The starting design was a 73-residue helical minibinder that lay across the β-strands of its target, [ribosomal protein bS18]-alanine N-acetyltransferase. All structures and effects on binding described here came from computational prediction, and none was measured.

Target sequence: MNAPLVERDAEFGDLAIVVLIEKDVHFSPWTIQNFQDALAAKNIFKVFFLDDMIVGYYIALLASDECQILNIAIKKCQQNKGLGHYLINHVKDLSKSLYVASIFLEVRVSNIKAIKLYEKNGFNELGVRNNYYKTLNGTENGILMGLEL

Starting design: MRRRERLVERYLRFRLRVAAPAEDPRGGEEELERLAAAIYREFTFPPDFPPDVQAALKAAIRRAARELARRRR

This is the structural model for those sequences.
């Protein structure tokens, strides 16, 4: 029997675990300072729990009536179980309750799995951020994706 | 296609608003217009957007920069 998924606003005490997940699942992980800055800047920063363990999180920036997902992650062992869809729907629902008109995100062109997940959740490709991401061999383009609420 | 054009404009305006100094009363119109130009210069529009649509979007973001500068003075 699966325990229910629980979410809340992130706290500084969560960051030790968040950083470990971040390093495990992202090619260019945020530093702890980046996460600390997100908390200080009053960004939306939600953490999600299964059995009292952090299994995922997202960080979003609101300005005017637009929202950008800055970071979203699912603990590696919990991937491919619908949690990405769950977190995206959470962002959509929270954004609607805050009267946000649009959600945007940027994703590496090579991250096919994430792109497909976003498309299934109503995001459209809107253009390209040229040479936006650093790689070992140079740069990689980012895809701008967005949806209207 | 009209929806995608609207979303791109909203995104570019969002980028401008986030990147501009929030409470800088001395943020010059020329500086904000240069920021707007930098934003769309590093962005490739969808290839199915006609050239006149792309030009209109660039003009709109430059006008937004001028408007933002005026409101801060």
């Amino acid at each position: 029997m699966n325990a229910p998924l629980v979410e809340r606003d992130a706290e500084f005490g969560d960051l030790a675990i968040v950083v470990l997940i971040e390093k495990d699942v992202h090619f260019s992980p945020w530093t702890i300072q980046n996460f600390q800055d997100a908390l200080a800047a009053k960004n939306i920063f939600k953490v999600f729990f299964l059995d009292d363990m952090i299994v995922g999180y997202y960080i979003a920036l609101l300005a005017s009536d637009e929202c950008q997902i800055l970071n979203i992650a699912i603990k590696k062992c919990q991937q491919n179980k619908g949690l990405g869809h769950y977190l995206i729907n959470h962002v959509k629902d929270l954004s609607k309750s805050l009267y946000v008109a649009s959600i945007f995100l940027e994703v590496r062109v090579s991250n096919i799995k994430a792109i497909k997940l976003y498309e299934k959740n109503g995001f459209n490709e809107l253009g390209v951020r040229n040479n936006y991401y650093k790689t070992l061999n140079g740069t990689e383009n980012g895809i701008l994706m967005g949806l209207e609420l | 296609m009209r929806r995608r054009e609207r979303l791109v404009e909203r995104y570019l305006r969002f980028r401008l608003r986030v990147a501009a100094p929030a409470e800088d009363p001395r943020g010059g119109e020329e500086e904000l217009e240069r920021l707007a130009a930098a934003i769309y210069r590093e962005f490739t529009f969808p290839p199915d957007f006609p050239p006149d649509v792309q030009a209109a979007l660039k003009a709109a973001i430059r006008r937004a920069a001028r408007e933002l500068a005026r409101r801060r003075r």

The binder's first helix supplied most of the contacts. Its Leu7, Tyr11 and Phe14 covered a largely nonpolar stretch running from target Leu126 past Phe104 to Leu61, while its Arg3 and Arg6 formed salt bridges with target Glu148. A second patch, made by binder Glu42 at the end of helix 2 and by Phe43, Thr44 and Pro46 in the following loop, followed the target from Leu126 to Asn130.

The first trial introduced p.Arg4Glu + p.Arg41Glu, and the prediction was, in a word, better. On helix 1, Glu4 rested against target Leu126 as the arginine had, and on helix 2, position 41 still only grazed target Asn130. The contacts changed elsewhere: binder Glu42 gained packing and a salt bridge with target Arg129, while binder Leu7 lost touch with target Leu147. Making the binder less positive may have eased its approach to Arg129, although neither substitution could be credited alone. Both were carried forward in the running best.

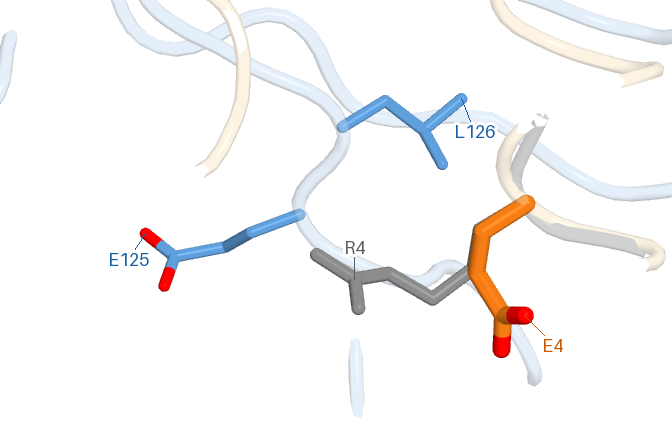
The p.Arg4Glu site beside target Glu125 and Leu126, with the old side chain in gray, the new one in orange and target residues in blue. Only one of the repeated predictions is pictured each time, with dashes for its possible hydrogen bonds; the text follows the consensus of the predictions, so the two can differ.

Had the binder taken on p.Leu7Asn + p.Arg15Glu, the predicted result would have been a large loss of binding. Leu7 had nestled against target Phe104, Leu126 and Glu148, and Arg15, further along helix 1, had lain against target Arg129 despite their shared charge. The variant could not be placed reliably on the target, so its contacts were unknown. A polar amide at a hydrophobic contact was a plausible cause, but the glutamate could also have contributed.

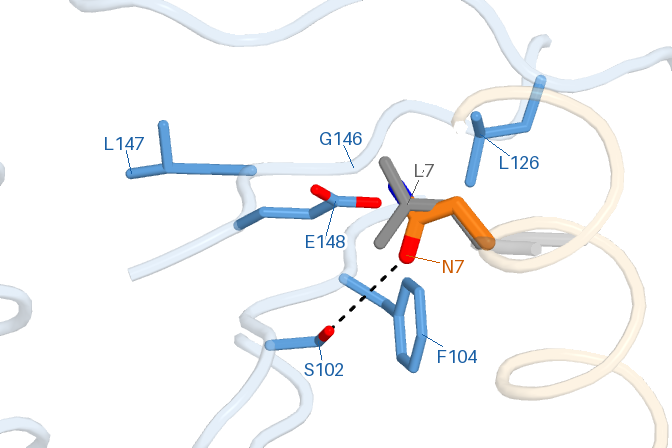
The p.Leu7Asn site, with target Phe104, Leu126 and Glu148.

With p.Arg72Leu, the binder was predicted to rank alongside the running best. This position near the end of helix 3 made no lasting contact with the target as either arginine or leucine, which probably explained why removing its charge mattered so little. The substitution was not retained.

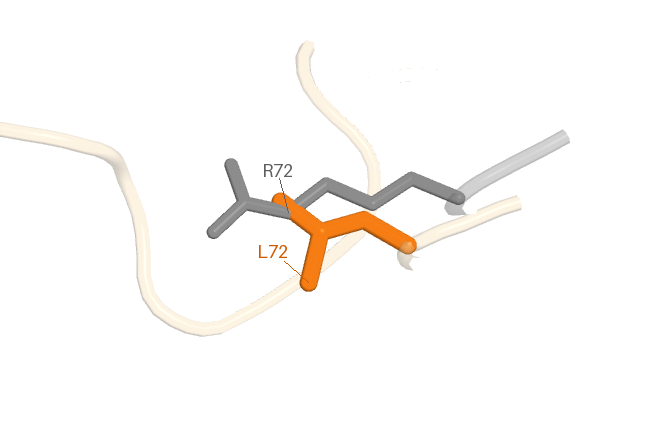
The p.Arg72Leu site, with no target residue near enough to be drawn.

The model suggested that p.Arg3Ile + p.Leu7Lys severely hindered recognition of the target. In the running best, binder Arg3 only brushed target Glu148, whereas Leu7 was seated against target Phe104 and Leu126. Again no dependable complex emerged. Lysine would be costly to bury against these nonpolar residues, and a second polar replacement cast further suspicion on position 7, though it too had come with another substitution.

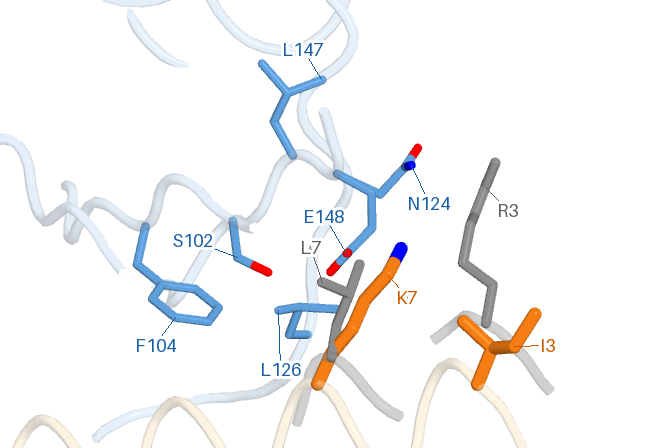
The p.Arg3Ile + p.Leu7Lys sites, with target Phe104, Leu126 and Glu148.

In the model, p.Tyr11Leu appeared to leave the binder no better or worse at binding the target. The tyrosine, midway along helix 1, had packed against target Phe104, Arg129 and Leu144 and hydrogen-bonded to Glu106 and Arg129. Leucine gave up those bonds but kept Phe104 and Leu144 and reached Leu126. Binder Phe14 and Arg15 picked up contacts with target Phe104 and Leu144, respectively, while binder Glu4, Arg6 and Arg10 lost contacts. Nonpolar packing apparently made up for the lost polar interactions. Tyrosine stayed in the running best.

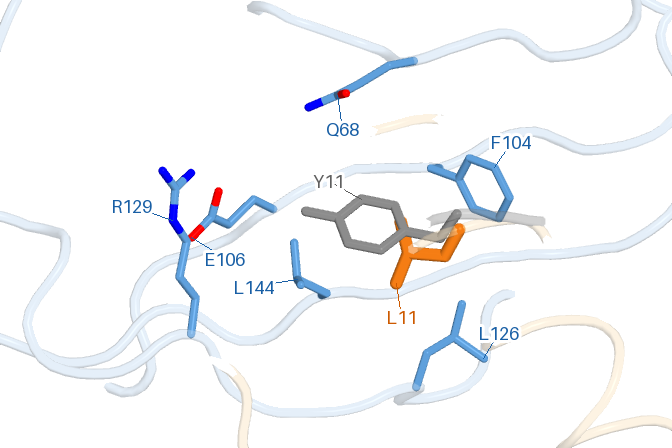
The p.Tyr11Leu site, with target Phe104, Glu106, Leu126, Arg129 and Leu144.

For p.Arg10Asp, the one-word summary of predicted binding was worse. From helix 1, the arginine had formed a salt bridge with target Glu66 and a hydrogen bond with Ser102, and had packed against Glu66 and Phe104. Aspartate kept only the Phe104 packing and placed a negative charge near Glu66, while binder Tyr11 stopped packing against target Arg129. Exchanging attraction for repulsion at this acidic spot was the likely cost.

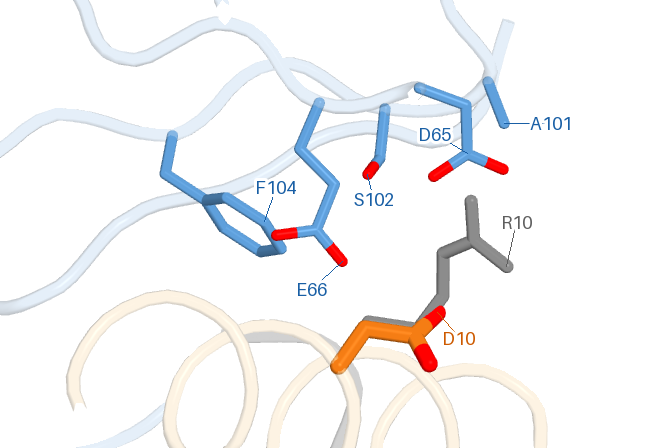
The p.Arg10Asp site, with target Glu66, Ser102 and Phe104.

Adopting p.Leu7Phe would have brought a loss of predicted binding. The ring kept leucine's contacts with target Phe104, Leu126 and Glu148 and added Ser102, Gly146 and Leu147, and binder Phe14 reached target Phe104. However, binder Glu4 came away from target Leu126, Arg6 lost its salt bridge to target Glu148, and Arg10 stopped packing against target Glu66. The larger side chain may have nudged the helix out of place. Taken with the polar variants, this suggested that position 7 needed the right size as well as hydrophobicity.

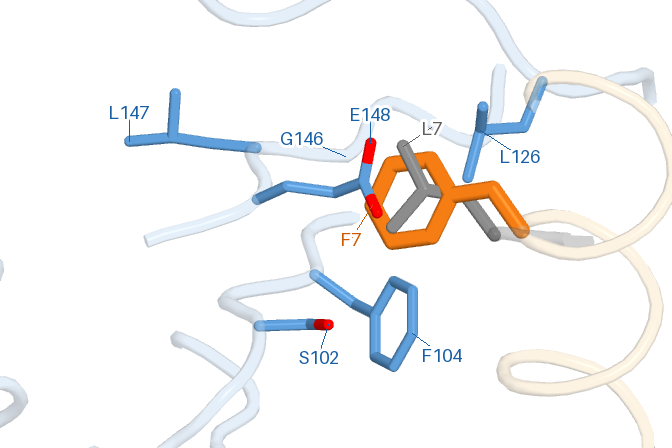
The p.Leu7Phe site, with target Ser102, Phe104, Leu126, Gly146, Leu147 and Glu148.

With p.Phe14His + p.Phe43Thr, the binder was expected to rank far below the running best. Phe14 had spanned target Leu61, Ala63, Glu66 and Gln68. Histidine held the last two, hydrogen-bonded to Gln68 and touched Phe104, but left Leu61 and Ala63. In the loop, Phe43 had covered target Gly127, Val128 and Leu144, whereas threonine merely skimmed Val128. Binder Tyr11 and Glu42 also lost contacts with target Arg129. Both patches had shed nonpolar packing, a likely explanation, although the share due to each could not be separated.

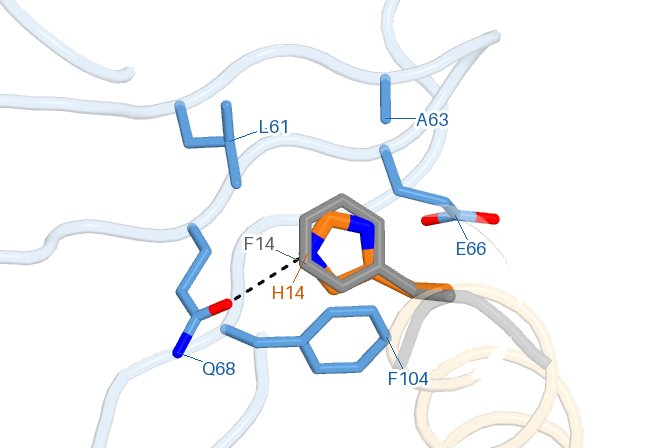
The p.Phe14His site, with target Leu61, Ala63, Glu66, Gln68 and Phe104.

The model indicated that p.Arg17Ile enhanced recognition of the target. Near the end of helix 1, the arginine had made only glancing contact with target Ala63 and Ser64, and isoleucine just grazed Ser64. Further back along the helix, binder Leu7 regained its contact with target Leu147. The helix may have settled a little differently, but the local contacts did not explain the gain. The substitution joined the two glutamates in the running best.

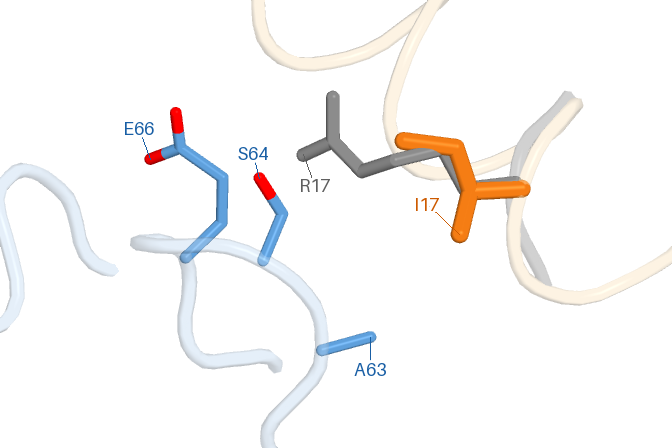
The p.Arg17Ile site, with target Ala63, Ser64 and Glu66.

As modelled, p.Arg15Phe + p.Val18Ala left the binder far worse at binding the target. Binder Arg15 had lain along target Arg129, and Val18 had covered target Leu61 at the end of helix 1. The variant yielded no trustworthy binding arrangement. Alanine may have been too short to reach Leu61, or phenylalanine ill suited to the charged surroundings of Arg129, and the trial could not distinguish these possibilities.

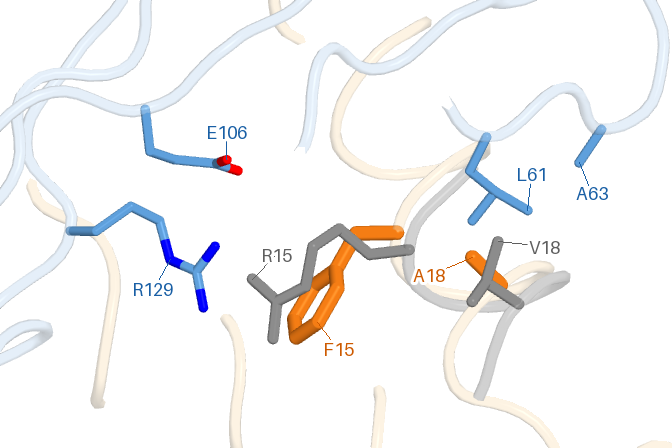
The p.Arg15Phe + p.Val18Ala sites, with target Leu61, Ala63, Glu106 and Arg129.

The prediction for p.Glu42Phe was, in short, worse. Binder Glu42 had packed against target Arg129, formed a salt bridge with it and made backbone hydrogen bonds to target Asn130. Phenylalanine kept only the backbone-to-backbone bond, and binder Arg15 also stopped packing against Arg129. Because this substitution came alone, it gave more direct support to the idea that an acidic side chain suited this position.

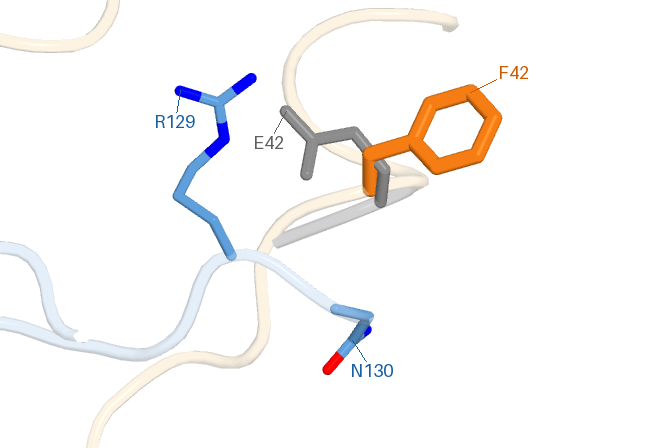
The p.Glu42Phe site, with target Arg129 and Asn130.

Had the binder acquired p.Phe43Tyr + p.Ile61Val, the expected result would have been weaker binding. Binder position 61, in helix 3, had no persistent target contact before or after. Tyr43 kept target Leu144, reached Arg129 and hydrogen-bonded to Glu106, but gave up phenylalanine's packing on Gly127 and Val128. Binder Tyr11 lost its hydrogen bond and packing with target Arg129, and binder Arg15 lost its packing there too. The hydroxyl may have drawn the ring into a polar network that Tyr11 already served, though an effect of valine on the fold could not be excluded.

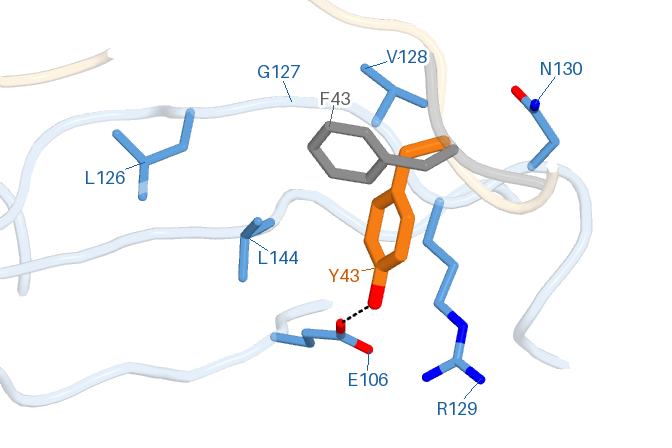
The p.Phe43Tyr site, with target Glu106, Gly127, Val128, Arg129 and Leu144.

With p.Phe14Trp + p.Arg15Gly, the binder was predicted to fall far below the running best. These helix 1 neighbours had engaged the target's Leu61 patch and Arg129, respectively, and the variant had no credible placement from which to read new contacts. Tryptophan may have crowded the site, and glycine, which tends to destabilize helices, may have loosened the structure supporting it.

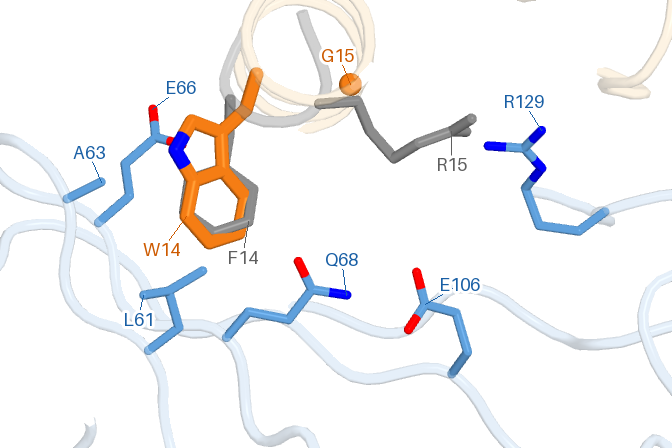
The p.Phe14Trp + p.Arg15Gly sites, with target Leu61, Ala63, Glu66, Gln68 and Arg129.

The model suggested that p.Arg26Gly + p.Phe43Tyr hindered recognition of the target. Binder position 26 lay in a loop and did not steadily engage the target in either form. Tyr43 again traded target Gly127 and Val128 for Glu106 and Arg129, binder Tyr11 again lost its hold on target Arg129, and binder Leu7 left target Leu147. The same rearrangement and setback with a different accompanying substitution made the tyrosine the probable cause, although it was never tested alone.

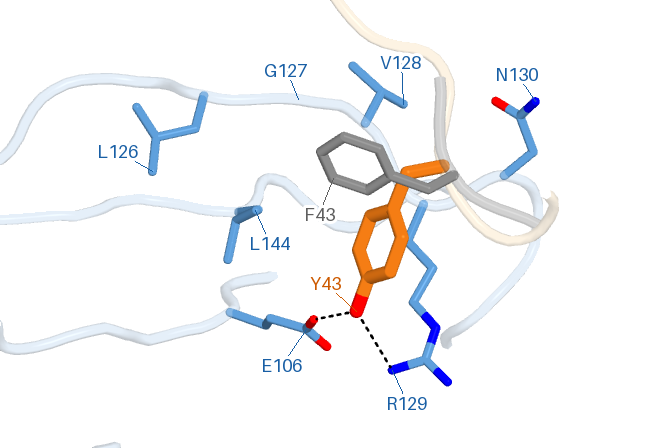
The p.Phe43Tyr site in this variant, with target Glu106, Gly127, Val128, Arg129 and Leu144.

In the model, p.Arg15Tyr + p.Ile17Met appeared to make the binder much worse at binding the target. Tyr15 replaced the like-charge pairing with a hydrogen bond to target Arg129 and still packed against it. Met17 packed against target Ala63 and Ser64, where isoleucine had hardly made contact. Binder Phe43 gained packing with target Arg129 as Glu42 lost it. These mostly favorable-looking contacts did not account for so large a decline.

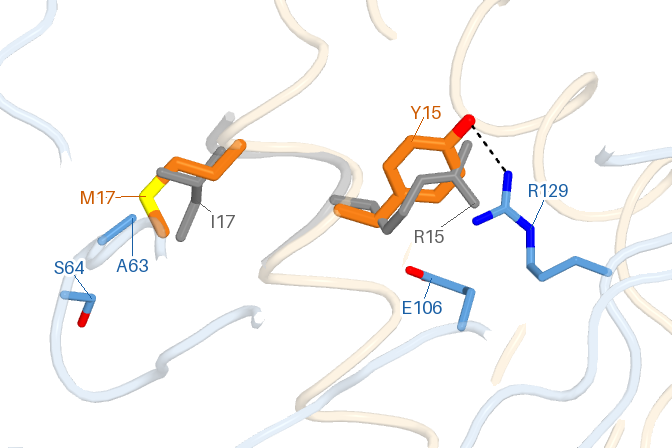
The p.Arg15Tyr + p.Ile17Met sites, with target Ala63, Ser64, Glu106 and Arg129.

The predicted effect of p.Arg13Lys was, in a word, neutral. Although on helix 1, this position had no consistent target contact with either side chain, and the exchange preserved its charge. It was not carried forward.

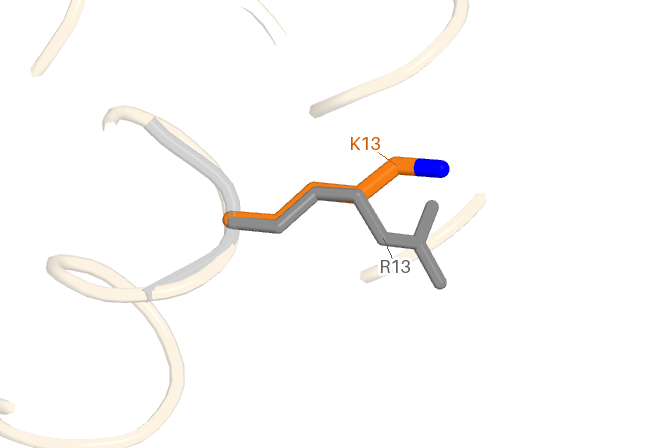
The p.Arg13Lys site, where no target residue lay close enough to be shown.

The best design overall therefore carried p.Arg4Glu + p.Arg17Ile + p.Arg41Glu. Its interface was modelled with confidence, and its predicted binding was far better than that of the starting design.

Final design: MRREERLVERYLRFRLIVAAPAEDPRGGEEELERLAAAIYEEFTFPPDFPPDVQAALKAAIRRAARELARRRR

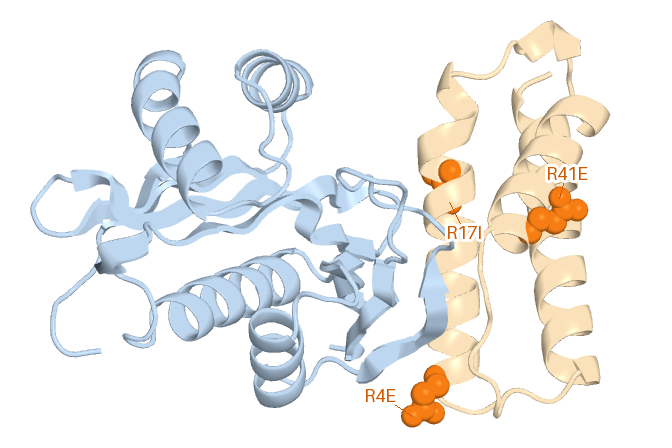
The whole final complex, with the target in pale blue, the binder in pale orange and the side chains that differed from the start as orange spheres.

Taken together, the predictions favored a binder with closely fitted nonpolar side chains: leucine at position 7 against target Phe104 and Leu126, phenylalanine at 14 beside Val18 over target Leu61, and phenylalanine at 43 against target Gly127, Val128 and Leu144. Binder position 11 accepted either tyrosine or leucine. Around this core, they favored complementary charges, with binder Arg10 near target Glu66 and Glu148 and binder Glu42 beside target Arg129, where the binder's backbone also paired with Val128 and Asn130. At the margins, they preferred isoleucine to arginine at 17, and glutamates to arginines at 4 and 41 as a pair.

The predictions disfavored a bulky ring at binder position 7, an acid at 10 and phenylalanine at 42. Paired substitutions argued, less certainly, against polar residues at 7, histidine or tryptophan at 14, and threonine or tyrosine at 43. Binder Arg15 seemed best left alone despite the like charge nearby, since every variant replacing it fared far worse, though always with a second substitution. Added contacts were not sufficient in themselves, and the predictions favored side chains that fitted their own site without displacing their neighbours.